The starting design was a 75-residue minibinder directed at the pEK499-p136 HEPN domain-containing protein from Prevotellaceae.

Target sequence: MRYNNLESQLKTLAKFVFIYESHIKQISKEADFKEISTNALNFFKKSLQKNMKYANDEEIRSEKTSNRQTLLFTKSKVQILDFCRHLRNSFCHGIISKDGCKLNIPDKNRRKETSKGFLDYDNVIVFIKHIIKDFKEKDATH

Starting binder sequence: MTNYEKAVKVLDEGVDLFKDNPGMSLDDLIEEGFEIVDKIMEEGVEEPESEKDKADRKRWKRILRRILRVIYKRS

Backbone model:
């Protein structure tokens, strides 16, 4: 039986979905995200943002090479919130997948691809864990 | 226990239900998962369930069902 790191983080991903549905979905500005988790915002800027690019439908469709260093996705709000939306959608639609050290994060709206590509798996998990920890601490003081 | 602490407990126990019961159908997992929600919502509570509590229970069940469906399909 082969061990799967995604399976070891199912509780982490489930908690992210809960926090997204309950709070992150409803905000529109980076400053609002900072109030949820300053540590996740800082980590996003330091370790994830460099491997992301906004792209329109045509750029995503025409991406032919599997660029394992980059995630392309459509814009709606600000980059960290748009990333969270595509991450949640990819997981909840069951199309997210781990491939070696990379996490494949596809997203679709109807038949249009809205996210395509990869990020480092461990970095995505660290980002989510910052959200979970900071949210728990904020709730405990509330 | 705060609402967040209850949410975390529901999610932790729901995922453990999936992991501990290979071969259980999705329908059975959801039914057992709803019992987990009911148990956790009722812990330490002696008063009748308010309208807010009813809405929270329904919301918790909806979120848990979604998560169980996702992890079931990926297994």

All structures and outcomes described here were computed from a structural model, so they are plausible predictions that no measurement has verified.

The binder laid its first and third helices against a mostly helical surface. Helix 1 ran from the target's Phe135, Lys136 and Asp139 past its Phe18 to its Lys15 and Lys11. Helix 3 also met the target's Phe18, then extended over its Ala14, Leu10, Phe91 and Cys92 to a loop at Ile96. Each candidate carried one mutation and was compared with the incumbent, the best design up to that point.

## Candidate 1: aspartate 12 to leucine

Asp12, on binder helix 1, rested against the target's Lys11 and formed a salt bridge with its Lys15. Leucine here was predicted to make the design bind far worse. The model could not place this candidate reliably. Leucine probably left the positively charged lysines without an important partner. The starting design remained the incumbent.

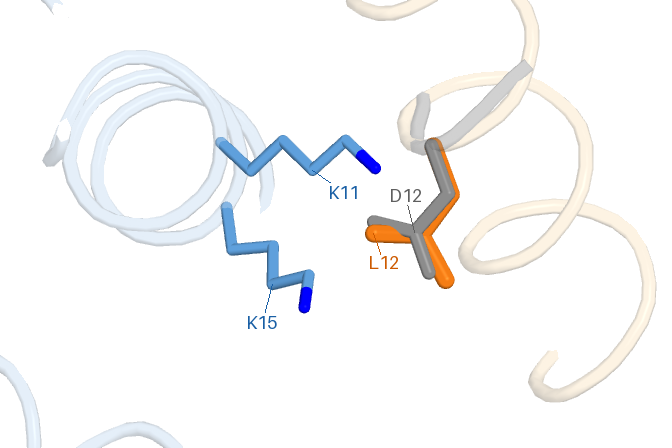
Aspartate 12 to leucine, overlaid on the earlier design's pose, with the old side chain gray, the new one orange, and target Lys11 and Lys15 blue. The close-ups each come from a single predicted structure, whose polar contacts are dashed; only those that persist from model to model count as bonds in the text.

## Candidate 2: aspartate 16 to serine

One helical turn along, the binder's Asp16 paired with the target's Lys11. Relative to the incumbent, serine left the modelled interaction about as strong. Ser16 found no lasting contact, but the binder's Asp12 switched its salt bridge from the target's Lys15 to Lys11, which may have compensated. The mutation was not kept.

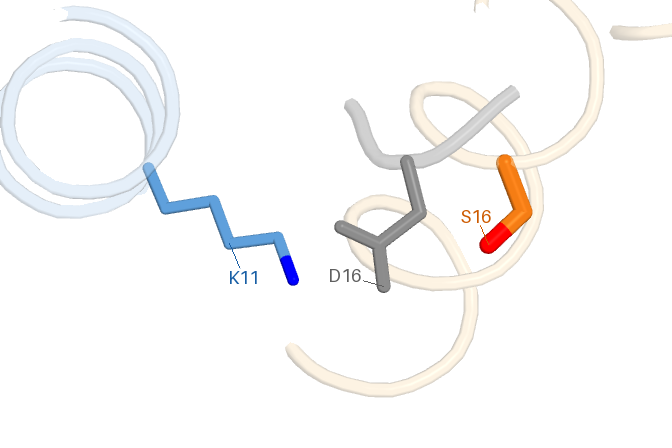
Aspartate 16 to serine, with target Lys11.

## Candidate 3: isoleucine 63 to leucine

Ile63, on binder helix 3, lay against the target's Phe18. There was reason to expect weaker binding with leucine, and the mutation was set aside. No dependable binding arrangement emerged. These side chains are equal in size but branch at different carbons, so shape may have mattered beside the aromatic ring.

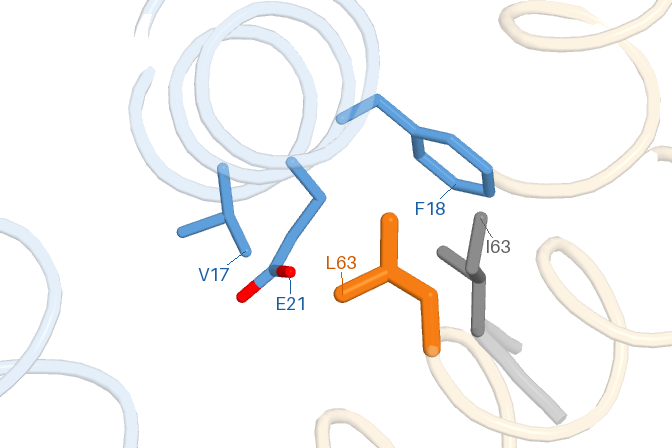
Isoleucine 63 to leucine, with target Val17, Phe18 and Glu21.

## Candidate 4: aspartate 12 to glutamine

Glutamine replaced the binder's Asp12 beside the target's Lys11 and Lys15. The computed interaction lost a great deal of strength against the incumbent, which stayed in place. The candidate's position on the target was uncertain. Glutamine can form hydrogen bonds but is neutral, suggesting that polarity alone could not stand in for a negative charge.

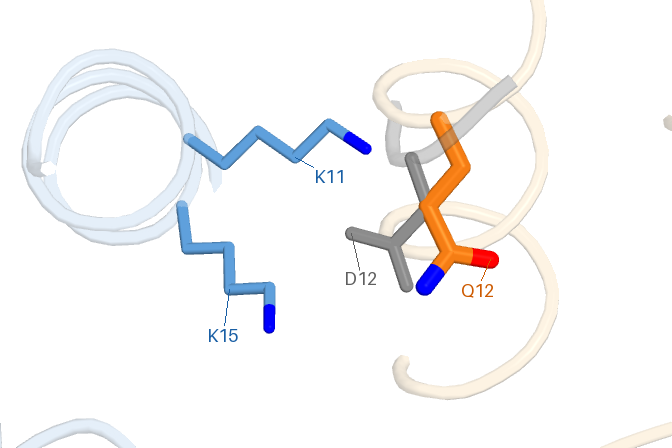
Aspartate 12 to glutamine, with target Lys11 and Lys15.

## Candidate 5: aspartate 12 to arginine

The binder's Asp12, salt-bridged to the target's Lys15, next became arginine. With this mutation applied, binding was predicted to fall sharply, and it was dropped. The model settled on no clear orientation. A positive side chain would probably have been repelled by the lysines that had attracted aspartate.

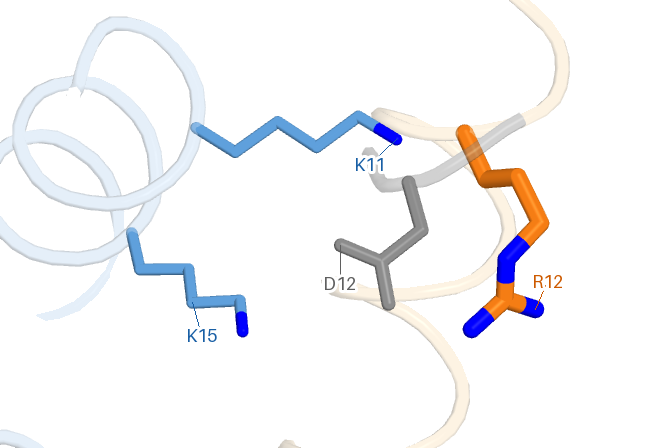
Aspartate 12 to arginine, with target Lys11 and Lys15.

## Candidate 6: aspartate 16 to glutamine

Glutamine took the place of the binder's Asp16, a salt-bridge partner of the target's Lys11. In this candidate, predicted binding was roughly preserved. Gln16 made no consistent contact, while the binder's Asp12 again shifted from the target's Lys15 to Lys11, and binder Arg66 paired with target Glu21. One acidic residue seemed sufficient near these lysines, provided it occupied position 12. The incumbent was unchanged.

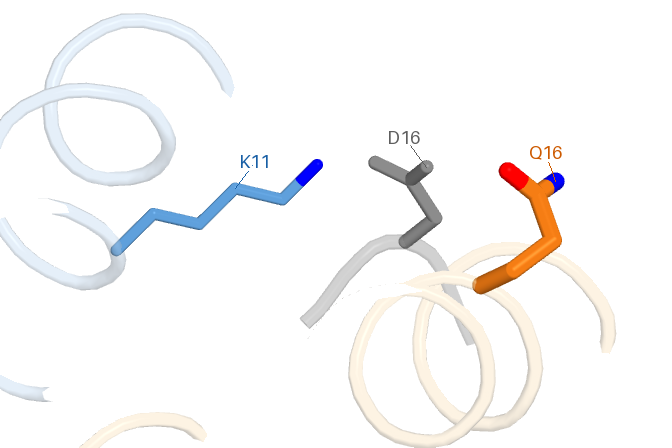
Aspartate 16 to glutamine, with target Lys11.

## Candidate 7: leucine 11 to tryptophan

Leu11, on binder helix 1, nestled against the target's Ala14 and Lys15. Tryptophan was predicted to make the design bind worse and was not adopted. Its contacts could not be established, but the broad double ring may have been too bulky for the space between the helices.

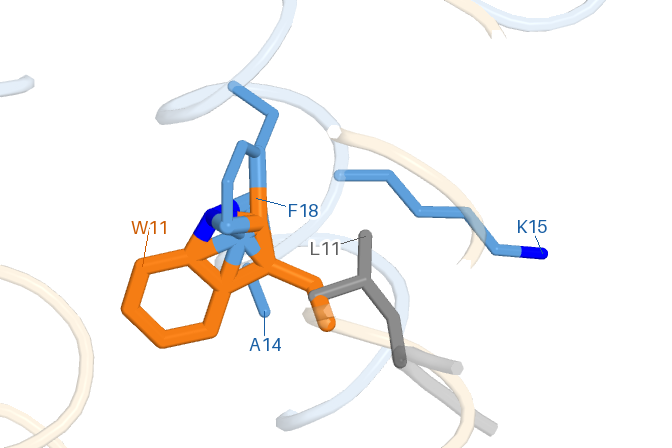
Leucine 11 to tryptophan, with target Ala14, Lys15 and Phe18.

## Candidate 8: isoleucine 67 to arginine

Ile67, on binder helix 3, covered the target's Ala14. Relative to the incumbent, arginine made the modelled interaction much weaker and was discarded. There was no trustworthy structure to inspect. A long, charged side chain probably suited this hydrophobic patch poorly, since burying a charge without a partner is costly.

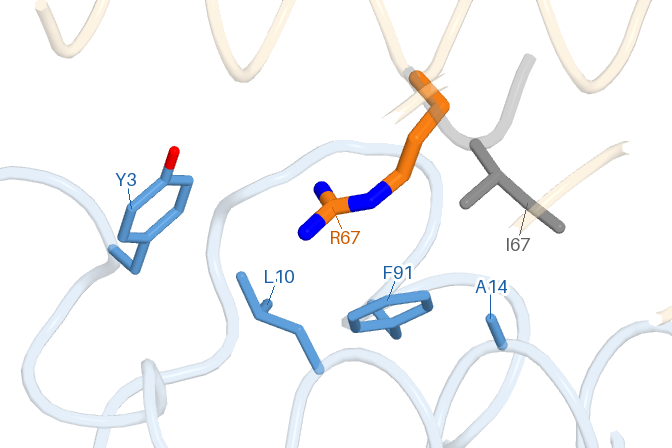
Isoleucine 67 to arginine, with target Tyr3, Leu10, Ala14 and Phe91.

## Candidate 9: tyrosine 4 to phenylalanine

Tyr4, near the start of binder helix 1, touched the target's Phe135, Lys136 and Asp139. There was reason to expect much stronger binding with phenylalanine. Phe4 retained those contacts and also reached the target's Phe18 and Ile19. Elsewhere, binder Arg59 gained a hydrogen bond to target Ser22, and binder Arg66 a salt bridge to target Glu21. Losing the hydroxyl probably let the ring settle more fully among nonpolar neighbours. This candidate became the incumbent, carrying Phe4 forward.

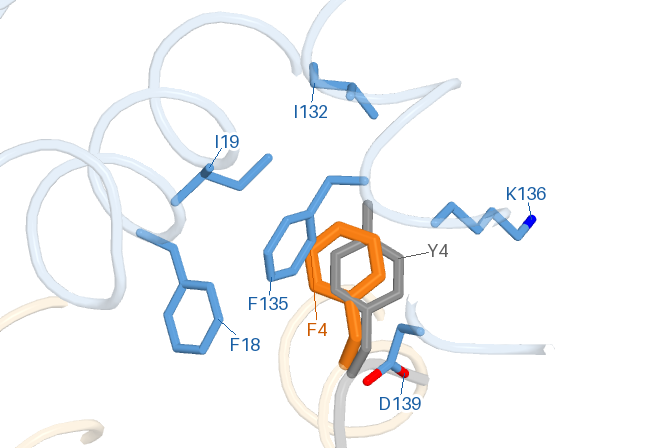
Tyrosine 4 to phenylalanine, with target Phe18, Ile19, Ile132, Phe135, Lys136 and Asp139.

## Candidate 10: isoleucine 67 to phenylalanine

Phenylalanine replaced the binder's Ile67 over the target's Ala14. The computed interaction lost much of its strength against the incumbent, so isoleucine stayed. The ring touched the target's Leu10 as well as Ala14, but the binder's Asp16 lost its salt bridge, its Arg59 lost its hydrogen bond, and its Asp12 changed lysine partners. The extra bulk may have shifted the binder enough to disturb distant contacts.

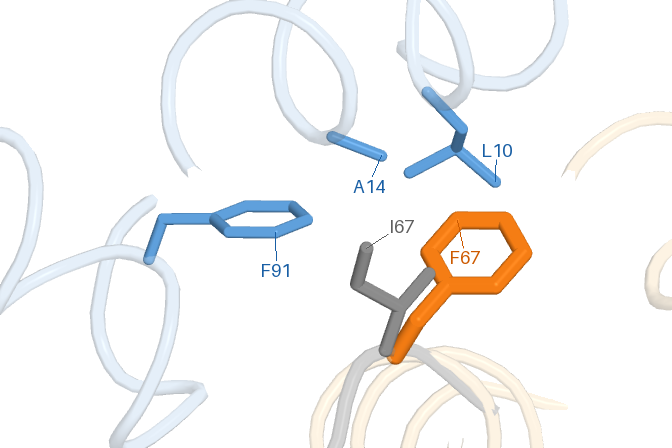
Isoleucine 67 to phenylalanine, with target Leu10, Ala14 and Phe91.

## Candidate 11: valine 8 to leucine

Val8, on binder helix 1, only grazed the target's Lys15. In the leucine candidate, the predicted interaction was greatly strengthened. Leu8 lay against that lysine, and binder Glu5 met target Lys136, although binder Phe4 parted from target Phe18. The longer side chain probably filled a gap beside the lysine's hydrocarbon stem, and leucine also favors helices more than valine does. This candidate, with Phe4 and Leu8, became the incumbent.

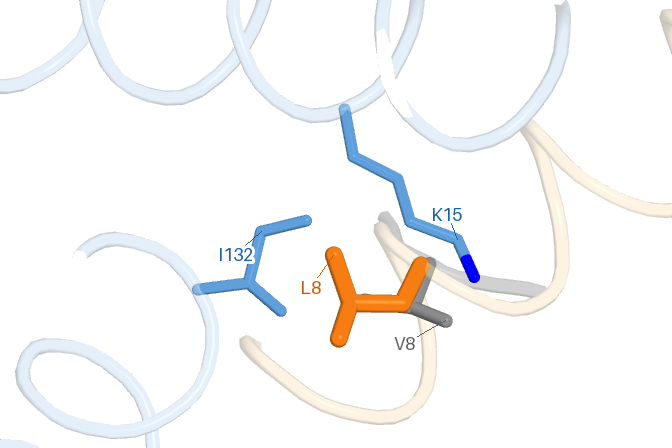
Valine 8 to leucine, with target Lys15 and Ile132.

## Candidate 12: tryptophan 60 to histidine

Trp60, on binder helix 3, leaned on the target's Phe18. With histidine in its place, binding was expected to stay about level. His60 held the same contact, and the binder's Phe4 touched that ring again, while its Glu5 left the target's Lys136. A smaller aromatic side chain apparently sufficed, but the incumbent kept tryptophan.

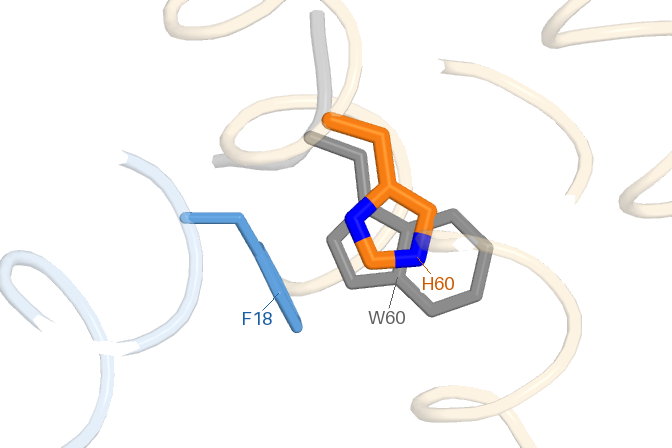
Tryptophan 60 to histidine, with target Phe18.

## Candidate 13: arginine 59 to phenylalanine

Arg59, on binder helix 3, formed a hydrogen bond with the target's Ser22. Phenylalanine was predicted to make the design bind far worse and was not retained. The candidate could not be positioned with any certainty. Loss of the hydrogen bond, and of a positive charge near the target's Glu21, was a plausible cause.

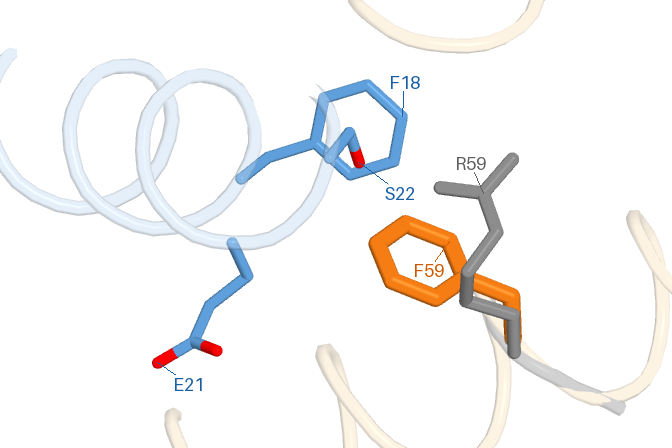
Arginine 59 to phenylalanine, overlaid on the earlier design's pose, with target Phe18, Glu21 and Ser22.

## Candidate 14: lysine 19 to phenylalanine

In the incumbent, Lys19 on helix 1 donated a hydrogen bond to the backbone of the target's Glu7. Phenylalanine made the modelled interaction neither clearly stronger nor clearly weaker. Its ring rested on the target's Glu7 and Leu10, perhaps trading the hydrogen bond for packing of similar value. Lysine stayed.

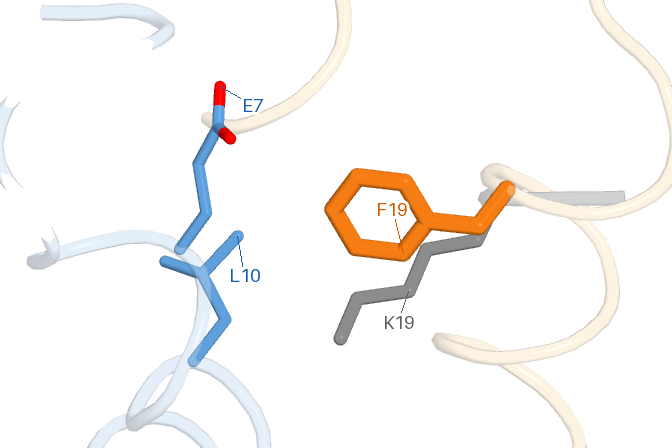
Lysine 19 to phenylalanine, with target Glu7 and Leu10.

## Candidate 15: phenylalanine 4 to valine

The binder's Phe4 sat among the target's Ile19, Phe135, Lys136 and Asp139. There was reason to expect weaker binding with valine. Val4 kept all of those neighbours except Ile19, and the binder's Leu8 replaced its Glu5 against the target's Lys136. Valine was probably too short to fill the site, and Phe4 was retained.

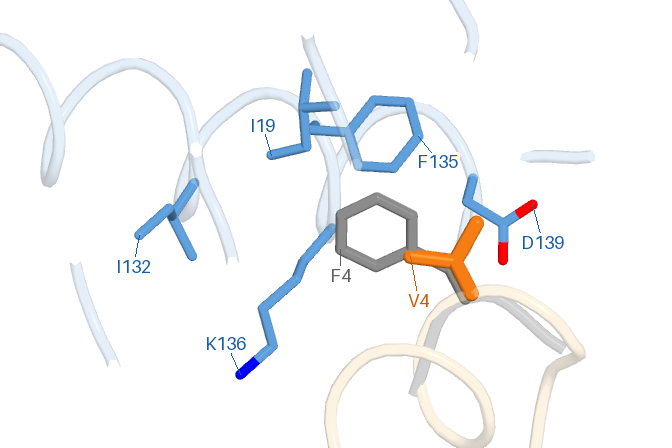
Phenylalanine 4 to valine, with target Ile19, Ile132, Phe135, Lys136 and Asp139.

## Candidate 16: isoleucine 67 to valine

The binder's Ile67, which by now touched the target's Ala14 and Val17, became valine. The computed interaction kept roughly the incumbent's strength. Val67 preserved these contacts, and binder Phe4 regained target Phe18. The site seemed to tolerate a slightly smaller nonpolar side chain far more readily than added bulk or charge. The incumbent stood.

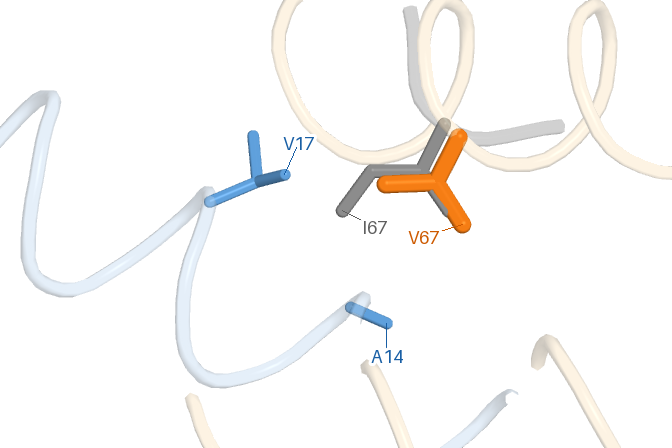
Isoleucine 67 to valine, with target Ala14 and Val17.

## The resulting design and what the target favors

The best design overall was candidate 11, combining tyrosine 4 to phenylalanine with valine 8 to leucine. It was predicted to bind far better than the starting design, and its interface was modelled with confidence.

Final binder sequence: MTNFEKALKVLDEGVDLFKDNPGMSLDDLIEEGFEIVDKIMEEGVEEPESEKDKADRKRWKRILRRILRVIYKRS

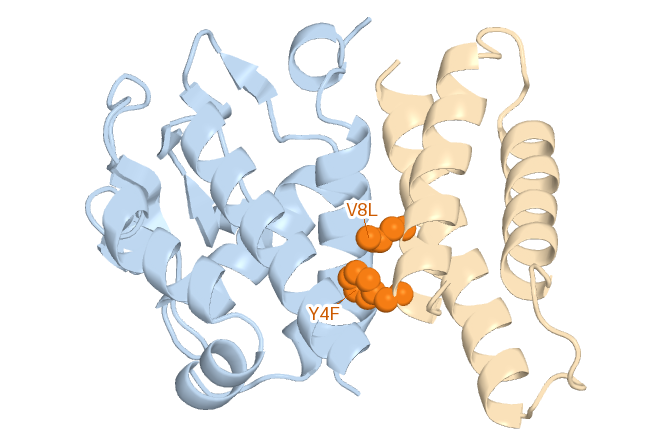
The whole final complex, with the target pale blue, the binder pale orange, and the side chains that differ from the start as orange spheres.

On binder helix 1, the predictions favored hydrophobic side chains matched to the available space: phenylalanine at position 4 against the target's Ile19 and Phe135, leucine at 8 along its Lys15, and leucine at 11 over its Ala14. They also strongly favored aspartate at binder position 12, facing the target's Lys11 and Lys15.

On binder helix 3, they favored arginine at position 59 reaching the target's Ser22, isoleucine at 63 against its Phe18, and a compact isoleucine or valine at 67 over its Ala14 and Val17. Binder positions 16, 19 and 60 were more permissive, at least for the mutations tried.

The predictions argued against a neutral or positive residue at binder position 12, large rings at 11, 59 or 67, arginine at 67, leucine at 63, and either a hydroxyl or a short side chain at 4. Overall, they favored snug nonpolar packing that left the flanking polar contacts in place.